# Computed redesign of an 88-residue minibinder against a bacterial phage tail assembly protein

The target is a phage tail assembly protein from Bacteria; the sequence shown may be one domain of it. Proteins of this class help build the tail that a phage uses to reach its host cell.

Target sequence: MKESIQEIKLSEPLQFGTERIETLTFRKAKAKDFREMPITPNVGDLLNVAAKLTAQPYSVIDMLSPKDMAEVMKILGELMGDGPETGVKL

The site combines a loop, target Met37 to Asn42, with helical residues on either side of it in sequence: Phe34, Val43 and Leu46, then a stretch from Pro66 to Gly81 that includes Met69, Ala70, Met73, Lys74, Leu76, Gly77 and Met80. Most of this surface is greasy, with Lys74 as a charged exception.

Starting binder: SNAGALDGILDKREFAELVEEIIREFERAAGRLPPEIVRRLRGARTYLDLLAEAFELLAADPNSPYYLSSEEVAEIMDRVAREFLARR

In the starting model, binder helix 3 supplies the core of the interface. Leu48 sits on target Leu46 and Gly77, Leu51 on Val43 and Met73, Ala52 on Ala70 and Lys74, Phe55 on Met69, Ala70 and Met73, and Ala59 on Pro66, while Glu56 forms a salt bridge with Lys74. Helix 4 adds Ala74, Asp78 and Leu85 along target residues 40 to 43, and the N-terminal loop adds Ala3, Ala5 and Ile9.

All structures and all shifts in binding described here come from computation, not from experiment. Each mutant is compared with the current lead, the best design up to that point.

## 1. p.Pro34Ser, in the loop after helix 1

This swap replaces a rigid proline with a small polar serine. The mutant is expected to be a stronger binder and becomes the current lead. Neither binder Pro34 nor Ser34 has a steady contact with the target, so the gain does not come from a new touch at this position. The modelled pose shifts, and binder Ala3 even loses its contact with target Met80. The contacts leave the improvement unexplained.

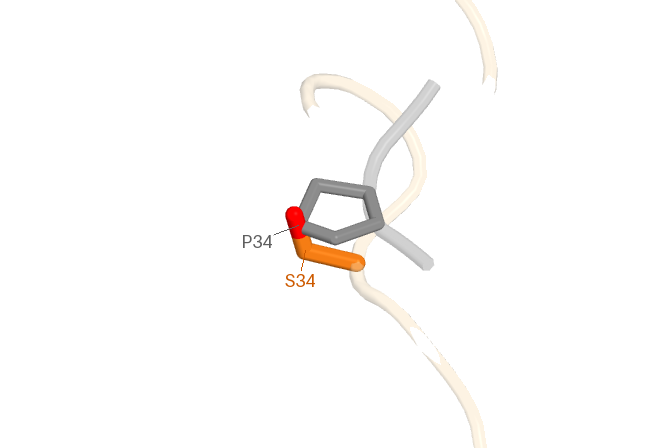
p.Pro34Ser in close-up, with the old side chain in gray and the new one in orange; no target residue (these are blue in the close-ups) is near enough to be drawn. Throughout, dashed lines are the polar contacts of just the one model drawn; some don't hold up in repeat predictions, and the text doesn't count them.

## 2. p.Leu48Met, at the start of helix 3

Here one greasy side chain replaces another. The mutant is expected to be a stronger binder, and it takes over as the current lead. Binder Leu48 rests on target Leu46, Leu76 and Gly77; Met48 keeps all three and gains Met73. As the pose shifts, binder Leu51 gives up its contact with target Val43, so the change is not purely additive. A plausible reason for the gain is that methionine's longer, flexible side chain covers more of this nonpolar patch.

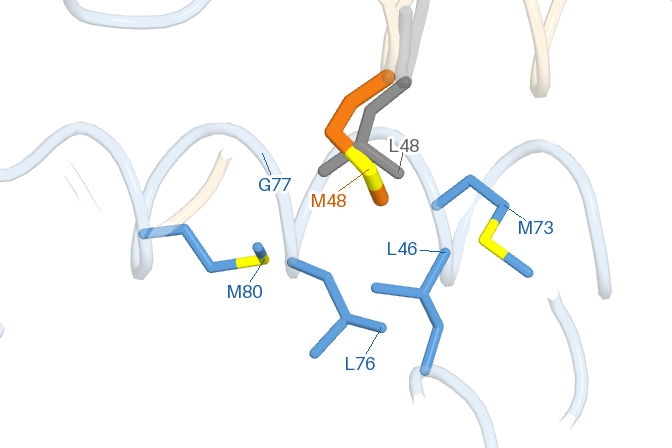
p.Leu48Met in close-up, with target Leu46, Met73, Leu76, Gly77 and Met80.

## 3. p.Ala3Met and p.Ala5Val, in the N-terminal loop

Two small alanines give way to larger nonpolar residues. The double mutant is expected to be a stronger binder and is carried forward as the current lead. Binder Ala3 lies against target Phe34 and Met80; Met3 stays on Phe34 and pairs with Met80 through a backbone-to-backbone hydrogen bond. Binder Ala5 touches target Ile39, whereas Val5 sits against Pro41 and Met80 in a shifted pose. Extra nonpolar surface probably suits this greasy edge, but the swaps arrive together and neither can claim the gain alone.

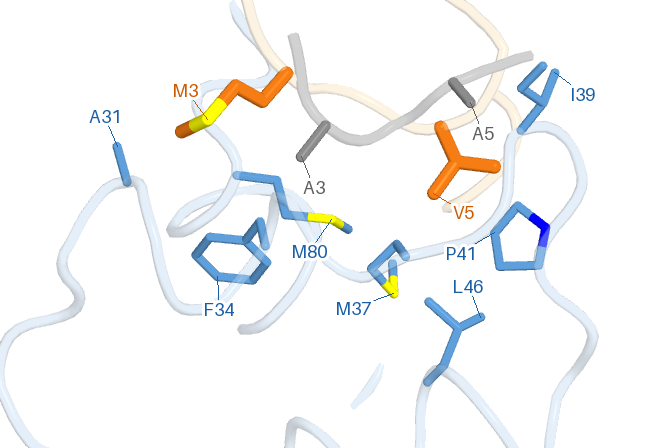
p.Ala3Met and p.Ala5Val in close-up, with target Phe34, Ile39, Pro41 and Met80 among the residues drawn.

## 4. p.Ser70Trp, in helix 4

A small polar residue becomes the largest aromatic one. The mutant is expected to be a far weaker binder, and the current lead stays in place. Binder Ser70 only grazes target Pro66, at the margin of the interface. With Trp70 the modelling no longer settles on a trustworthy bound arrangement, so no new contacts can be read. The likely problem is bulk: tryptophan may need more room than this spot offers.

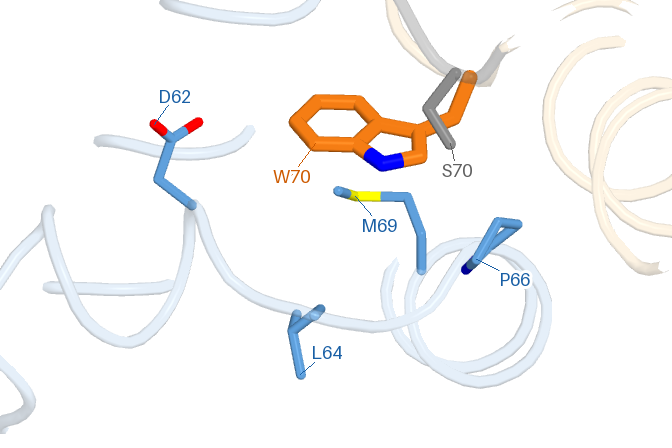
p.Ser70Trp laid onto the earlier design's pose, with target Asp62, Leu64, Pro66 and Met69.

## 5. p.Arg45Pro, in the loop before helix 3

This swap removes a long, positively charged side chain. The mutant is expected to bind about as well as the current lead, which is retained. Binder Arg45 lies against target Lys89, and Pro45 makes only a fleeting contact with target Pro84. Arginine and lysine are both positively charged, so their contact probably contributes little attraction, which would fit the lack of a penalty.

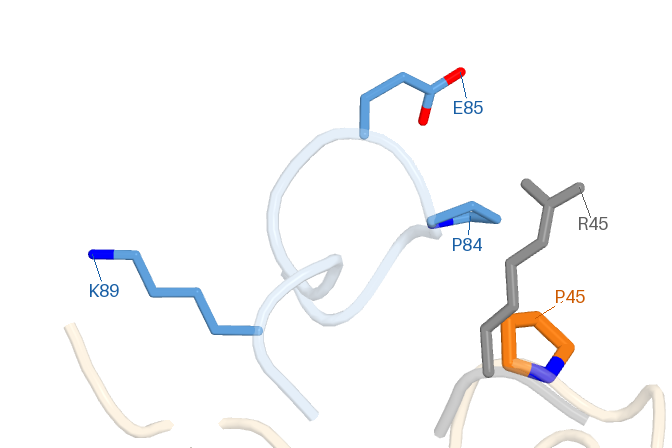
p.Arg45Pro in close-up, with target Pro84, Glu85 and Lys89.

## 6. p.Asp78Tyr, in helix 4

An acidic residue is exchanged for a large aromatic one. A far weaker binder is expected to result, so the current lead does not change. Binder Asp78 touches target Asn42 and Val43, and its side chain hydrogen-bonds to the backbone of Val43. Tyr78 reaches Thr40 and Asn42 instead, loses the hydrogen bond, and comes with a different overall pose. The loss of that polar link, together with the added size, may explain the drop.

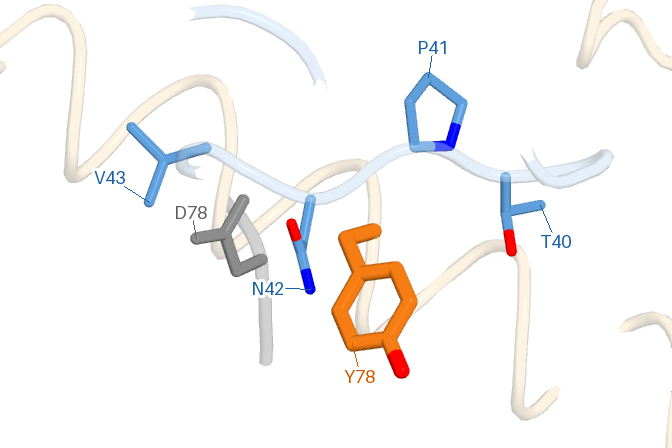
p.Asp78Tyr in close-up, with target Thr40, Pro41, Asn42 and Val43.

## 7. p.Asn2Thr and p.Ala59Gln, in the N-terminal loop and helix 3

One swap trades polar residues at the chain's start; the other puts a longer polar side chain in helix 3. Together they are expected to make a far weaker binder, and the current lead stands. Binder Asn2 brushes target Met80 and Gly81, while Ala59 sits snugly on Pro66. The double mutant has no bound model reliable enough to show what replaces these contacts. Glutamine's size and polarity may sit badly against Pro66, though the pairing leaves the share of each swap open.

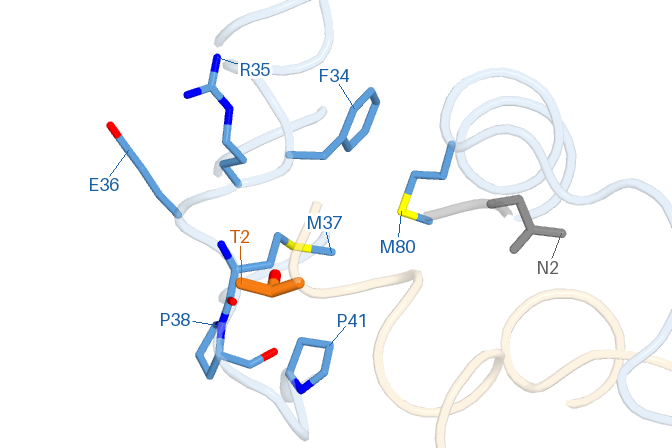
p.Asn2Thr laid onto the earlier design's pose, with target Phe34, Met37, Pro38, Pro41 and Met80 among the residues drawn.

## 8. p.Lys12Arg, in helix 1

Positive charge is kept while the side chain changes shape. The mutant is expected to be neither a stronger nor a weaker binder, and the current lead remains. Binder Lys12 makes only marginal contact with target Leu90, near the target's C-terminus, and Arg12 has no steady contact at all. The pose shifts somewhat. With so little touching here to begin with, there is probably little to lose.

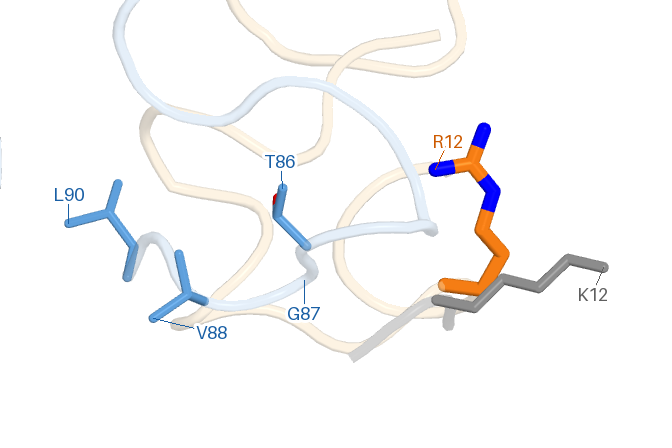
p.Lys12Arg in close-up, with target Thr86, Gly87, Val88 and Leu90.

## 9. p.Met48Gly, at the start of helix 3

This swap strips away the side chain installed earlier at position 48. The mutant is expected to be a far weaker binder and is not carried forward. In the current lead, binder Met48 covers target Leu46, Met73, Leu76, Gly77 and Met80. Gly48 has no side chain to cover any of them, and the model offers no dependable pose. Losing so much nonpolar contact is the likely cause, and glycine's tendency to loosen helices may add to it.

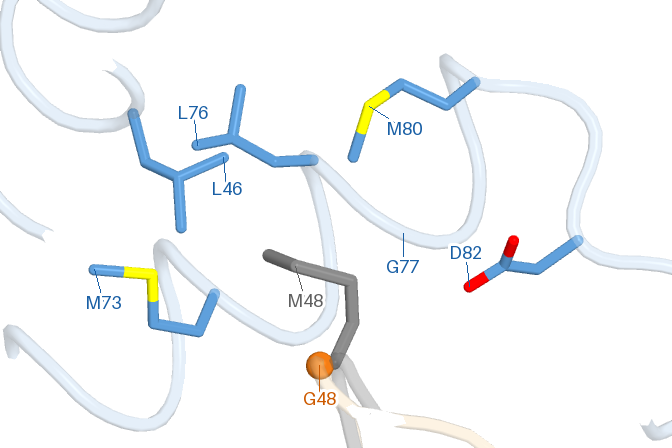
p.Met48Gly laid onto the earlier design's pose, with target Leu46, Met73, Leu76, Gly77 and Met80 among the residues drawn.

## 10. p.Leu6Ile and p.Ala59Phe, in the N-terminal loop and helix 3

A near-neutral exchange of greasy residues is paired with a large aromatic in place of alanine. The double mutant is expected to be a far weaker binder, leaving the current lead as it was. Binder Leu6 rests on target Thr40 and Ala59 on Pro66; neither replacement has a bound position that can be relied on. Phenylalanine's bulk at 59 looks the likelier burden, since leucine and isoleucine are so alike, but this pair cannot prove it.

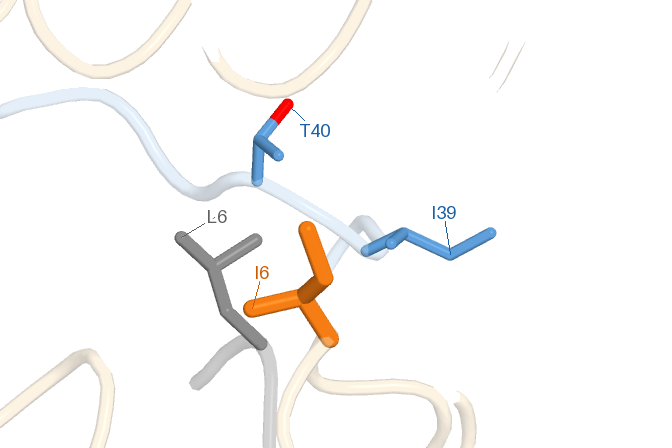
p.Leu6Ile in close-up, with target Ile39 and Thr40.

## 11. p.Lys12Asp, in helix 1

Here the charge at position 12 is reversed. Even so, the mutant is expected to bind on a par with the current lead, which keeps its place. Binder Lys12 has only its slight contact with target Leu90, and Asp12 has no lasting one. The sign of the charge appears to matter little here, presumably because the side chain is hardly engaged.

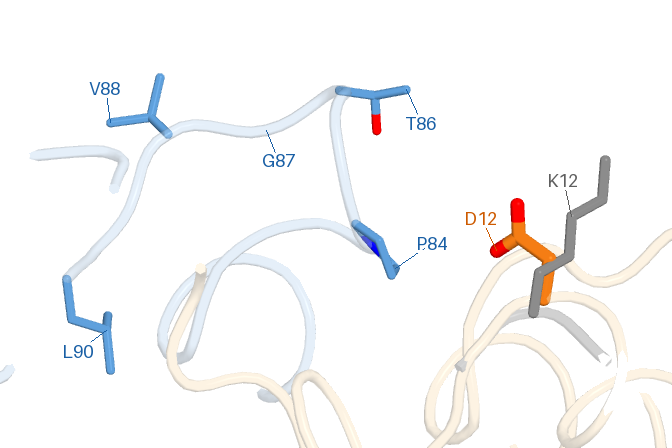
p.Lys12Asp in close-up, with target Pro84, Thr86, Gly87, Val88 and Leu90.

## 12. p.Ala74Leu, in helix 4

A small nonpolar residue becomes a larger one. The mutant is expected to be a far weaker binder, and the current lead holds. Binder Ala74 fits against target Val43, and once Leu74 takes its place no credible pose emerges. Because both residues are greasy, size is the more plausible culprit: leucine may be too large for this close approach.

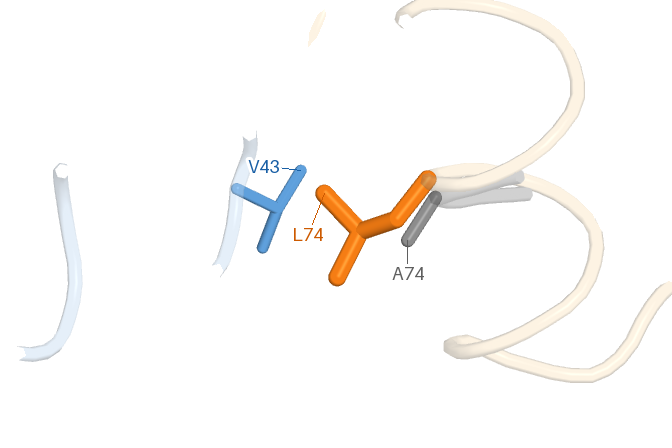
p.Ala74Leu laid onto the earlier design's pose, with target Val43.

## 13. p.Ile9Leu, in the loop before helix 1

Two nonpolar side chains of the same size trade places. The mutant is expected to match the current lead, which is kept. Binder Ile9 touches target Ile39, and Leu9 touches the same residue. The swap preserves both greasiness and volume, a likely reason that nothing much changes.

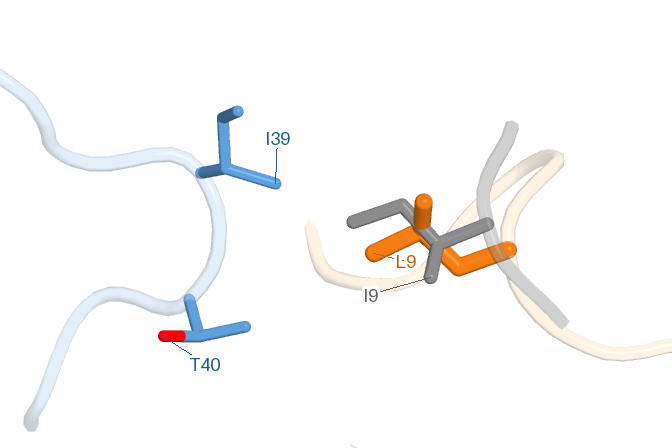
p.Ile9Leu in close-up, with target Ile39 and Thr40.

## 14. p.Leu6Glu and p.Ala59Lys, in the N-terminal loop and helix 3

Both swaps put a charged side chain where a nonpolar one was. The double mutant is expected to be a far weaker binder, and the current lead is unchanged. Binder Leu6 gives up a place on target Thr40 and Ala59 one on Pro66, with no firm model of what follows. Charge probably suits neither nonpolar contact, but the two effects cannot be separated.

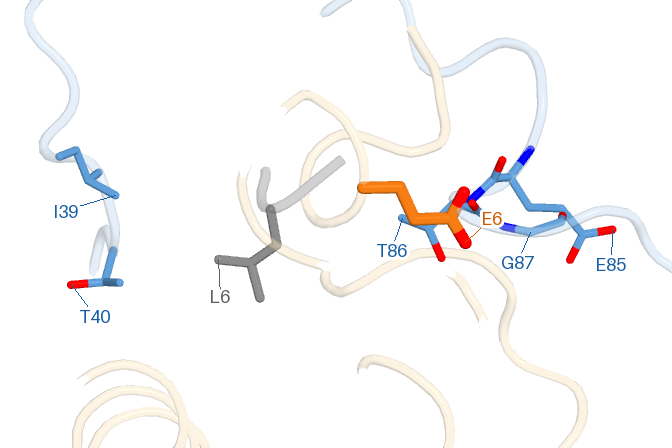
p.Leu6Glu laid onto the earlier design's pose, with target Ile39, Thr40, Glu85, Thr86 and Gly87.

## 15. p.Leu51Tyr, in helix 3

An aromatic ring with a hydroxyl group replaces leucine in the middle of the interface. The mutant is expected to be a far weaker binder and is set aside in favor of the current lead. Binder Leu51 lies against target Val43 and Met73, both nonpolar. For Tyr51 the modelling finds no convincing pose. Tyrosine is larger and more polar, and either trait could disturb this tightly shared space.

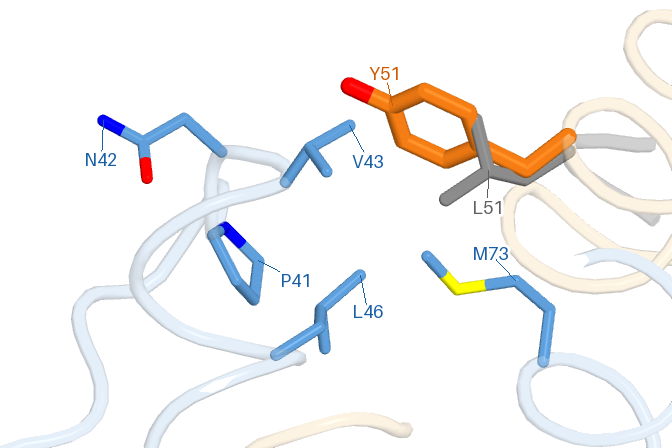
p.Leu51Tyr in close-up, with target Pro41, Asn42, Val43, Leu46 and Met73.

## 16. p.Phe15Ile and p.Arg45Gln, in helix 1 and the loop before helix 3

One swap shrinks an aromatic residue, and the other removes a positive charge. Together they are expected to make a weaker binder, so the current lead stays. Neither Phe15 nor Ile15 has a steady contact with the target. Binder Arg45 leaves target Lys89, and Gln45 finds no stable partner. The pose shifts, and Ile9 loses target Ile39. Since p.Arg45Pro also gives up Lys89 without a predicted cost, that loss alone seems a poor explanation; the contacts do not settle the cause.

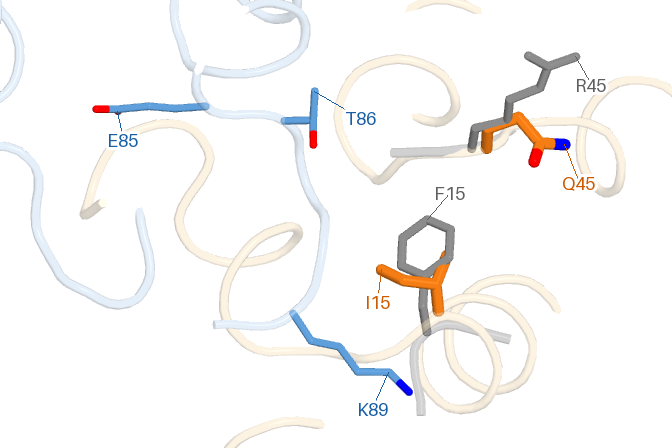
p.Phe15Ile and p.Arg45Gln in close-up, with target Glu85, Thr86 and Lys89.

## 17. p.Lys12Gly, in helix 1

This time position 12 loses its side chain altogether. The mutant is expected to perform much like the current lead, which is retained. The faint contact between binder Lys12 and target Leu90 disappears, and Gly12 makes no steady one. As with arginine and aspartate here, the likely reason is that the position contributes very little to the interface.

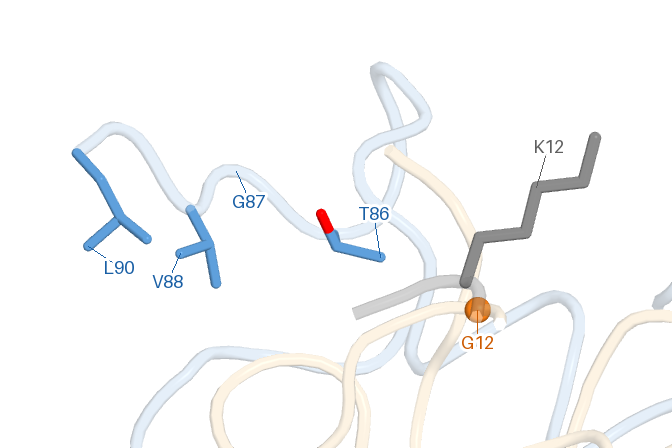
p.Lys12Gly in close-up, with target Thr86, Gly87, Val88 and Leu90.

## 18. p.Leu85Tyr, near the end of helix 4

A greasy side chain is exchanged for an aromatic one with a polar tip. The mutant is expected to be a stronger binder and becomes the current lead. Binder Leu85 rests on target Thr40; Tyr85 keeps that contact and adds Ile39. The broader aromatic surface probably helps cover both residues, and tyrosine's mixed character is compatible with a neighborhood that is part polar, part greasy.

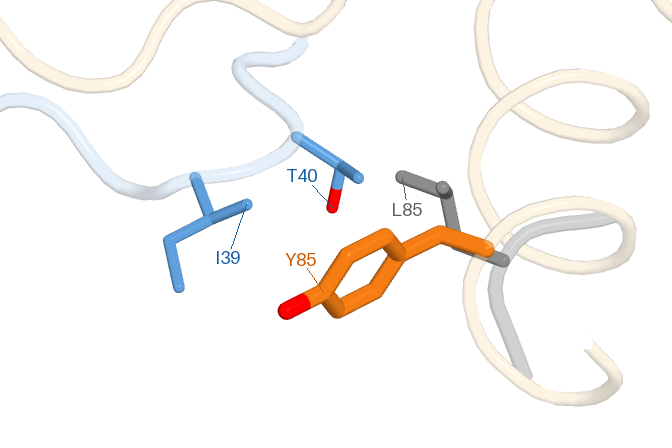
p.Leu85Tyr in close-up, with target Ile39 and Thr40.

## 19. p.Ile9Met and p.Asp78Met, in the N-terminal loop and helix 4

Both positions receive methionine. The double mutant is expected to be a far weaker binder, and the current lead is kept. Binder Ile9 touches target Ile39, while Asp78 touches Asn42 and hydrogen-bonds through its side chain to the backbone of Val43. The modelling gives no secure pose for the pair. Methionine cannot replace aspartate's charged, hydrogen-bonding group, which makes position 78 the stronger suspect, although the swaps are not tested apart.

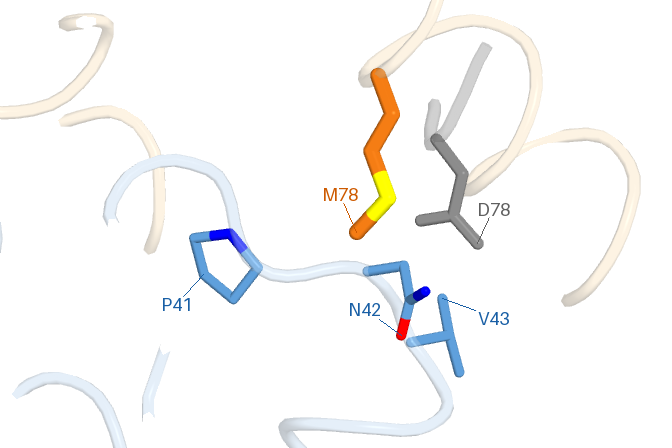
p.Asp78Met in close-up, with target Pro41, Asn42 and Val43.

## The final design

The overall best is the p.Leu85Tyr mutant, which also carries p.Pro34Ser, p.Leu48Met, p.Ala3Met and p.Ala5Val. It is expected to be a far stronger binder than the starting design, and its interface is modelled with confidence.

Final binder: SNMGVLDGILDKREFAELVEEIIREFERAAGRLSPEIVRRLRGARTYMDLLAEAFELLAADPNSPYYLSSEEVAEIMDRVAREFYARR

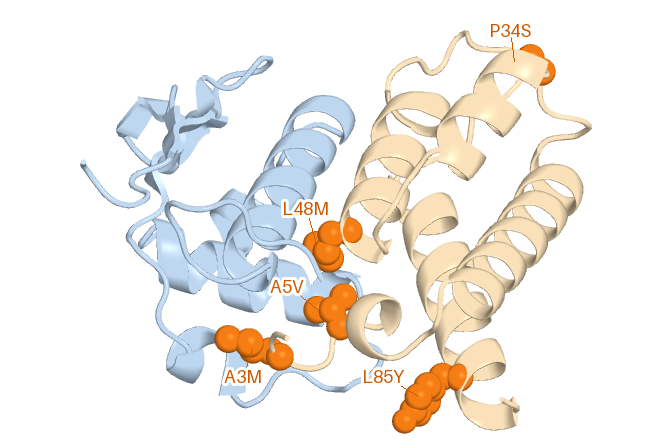
The whole final complex, with the target in pale blue, the binder in pale orange, and the side chains that differ from the start as orange spheres.

## What this target wants from a binder

The predictions favor a greasy face on helix 3. Position 48 should be long and nonpolar: methionine is preferred to leucine, and glycine is strongly disfavored. Leucine at 51 suits target Val43 and Met73, where tyrosine does not. Phe55 and Ala52 complete this face over Met69, Ala70, Met73 and Lys74, though neither is tested by a swap.

Close contacts call for small residues. Alanine at 74 is favored over leucine beside Val43. Alanine at 59 also looks right against Pro66, since glutamine, phenylalanine and lysine all accompany large predicted losses, but always alongside a second swap. Tryptophan at 70 is best avoided.

At 78, the predictions favor aspartate, whose side chain bonds to the backbone of Val43. Tyrosine there is strongly disfavored, and methionine is doubtful because it is tried only in a pair. At 85, tyrosine is preferred to leucine for covering Ile39 and Thr40. Position 9 accepts isoleucine or leucine against Ile39, and larger nonpolar residues at 3 and 5 are favored as a pair.

Position 12 appears free to vary, and 45 tolerates proline. Serine at 34 is favored for reasons the contacts do not reveal, a reminder that residues away from the interface can still matter to the prediction.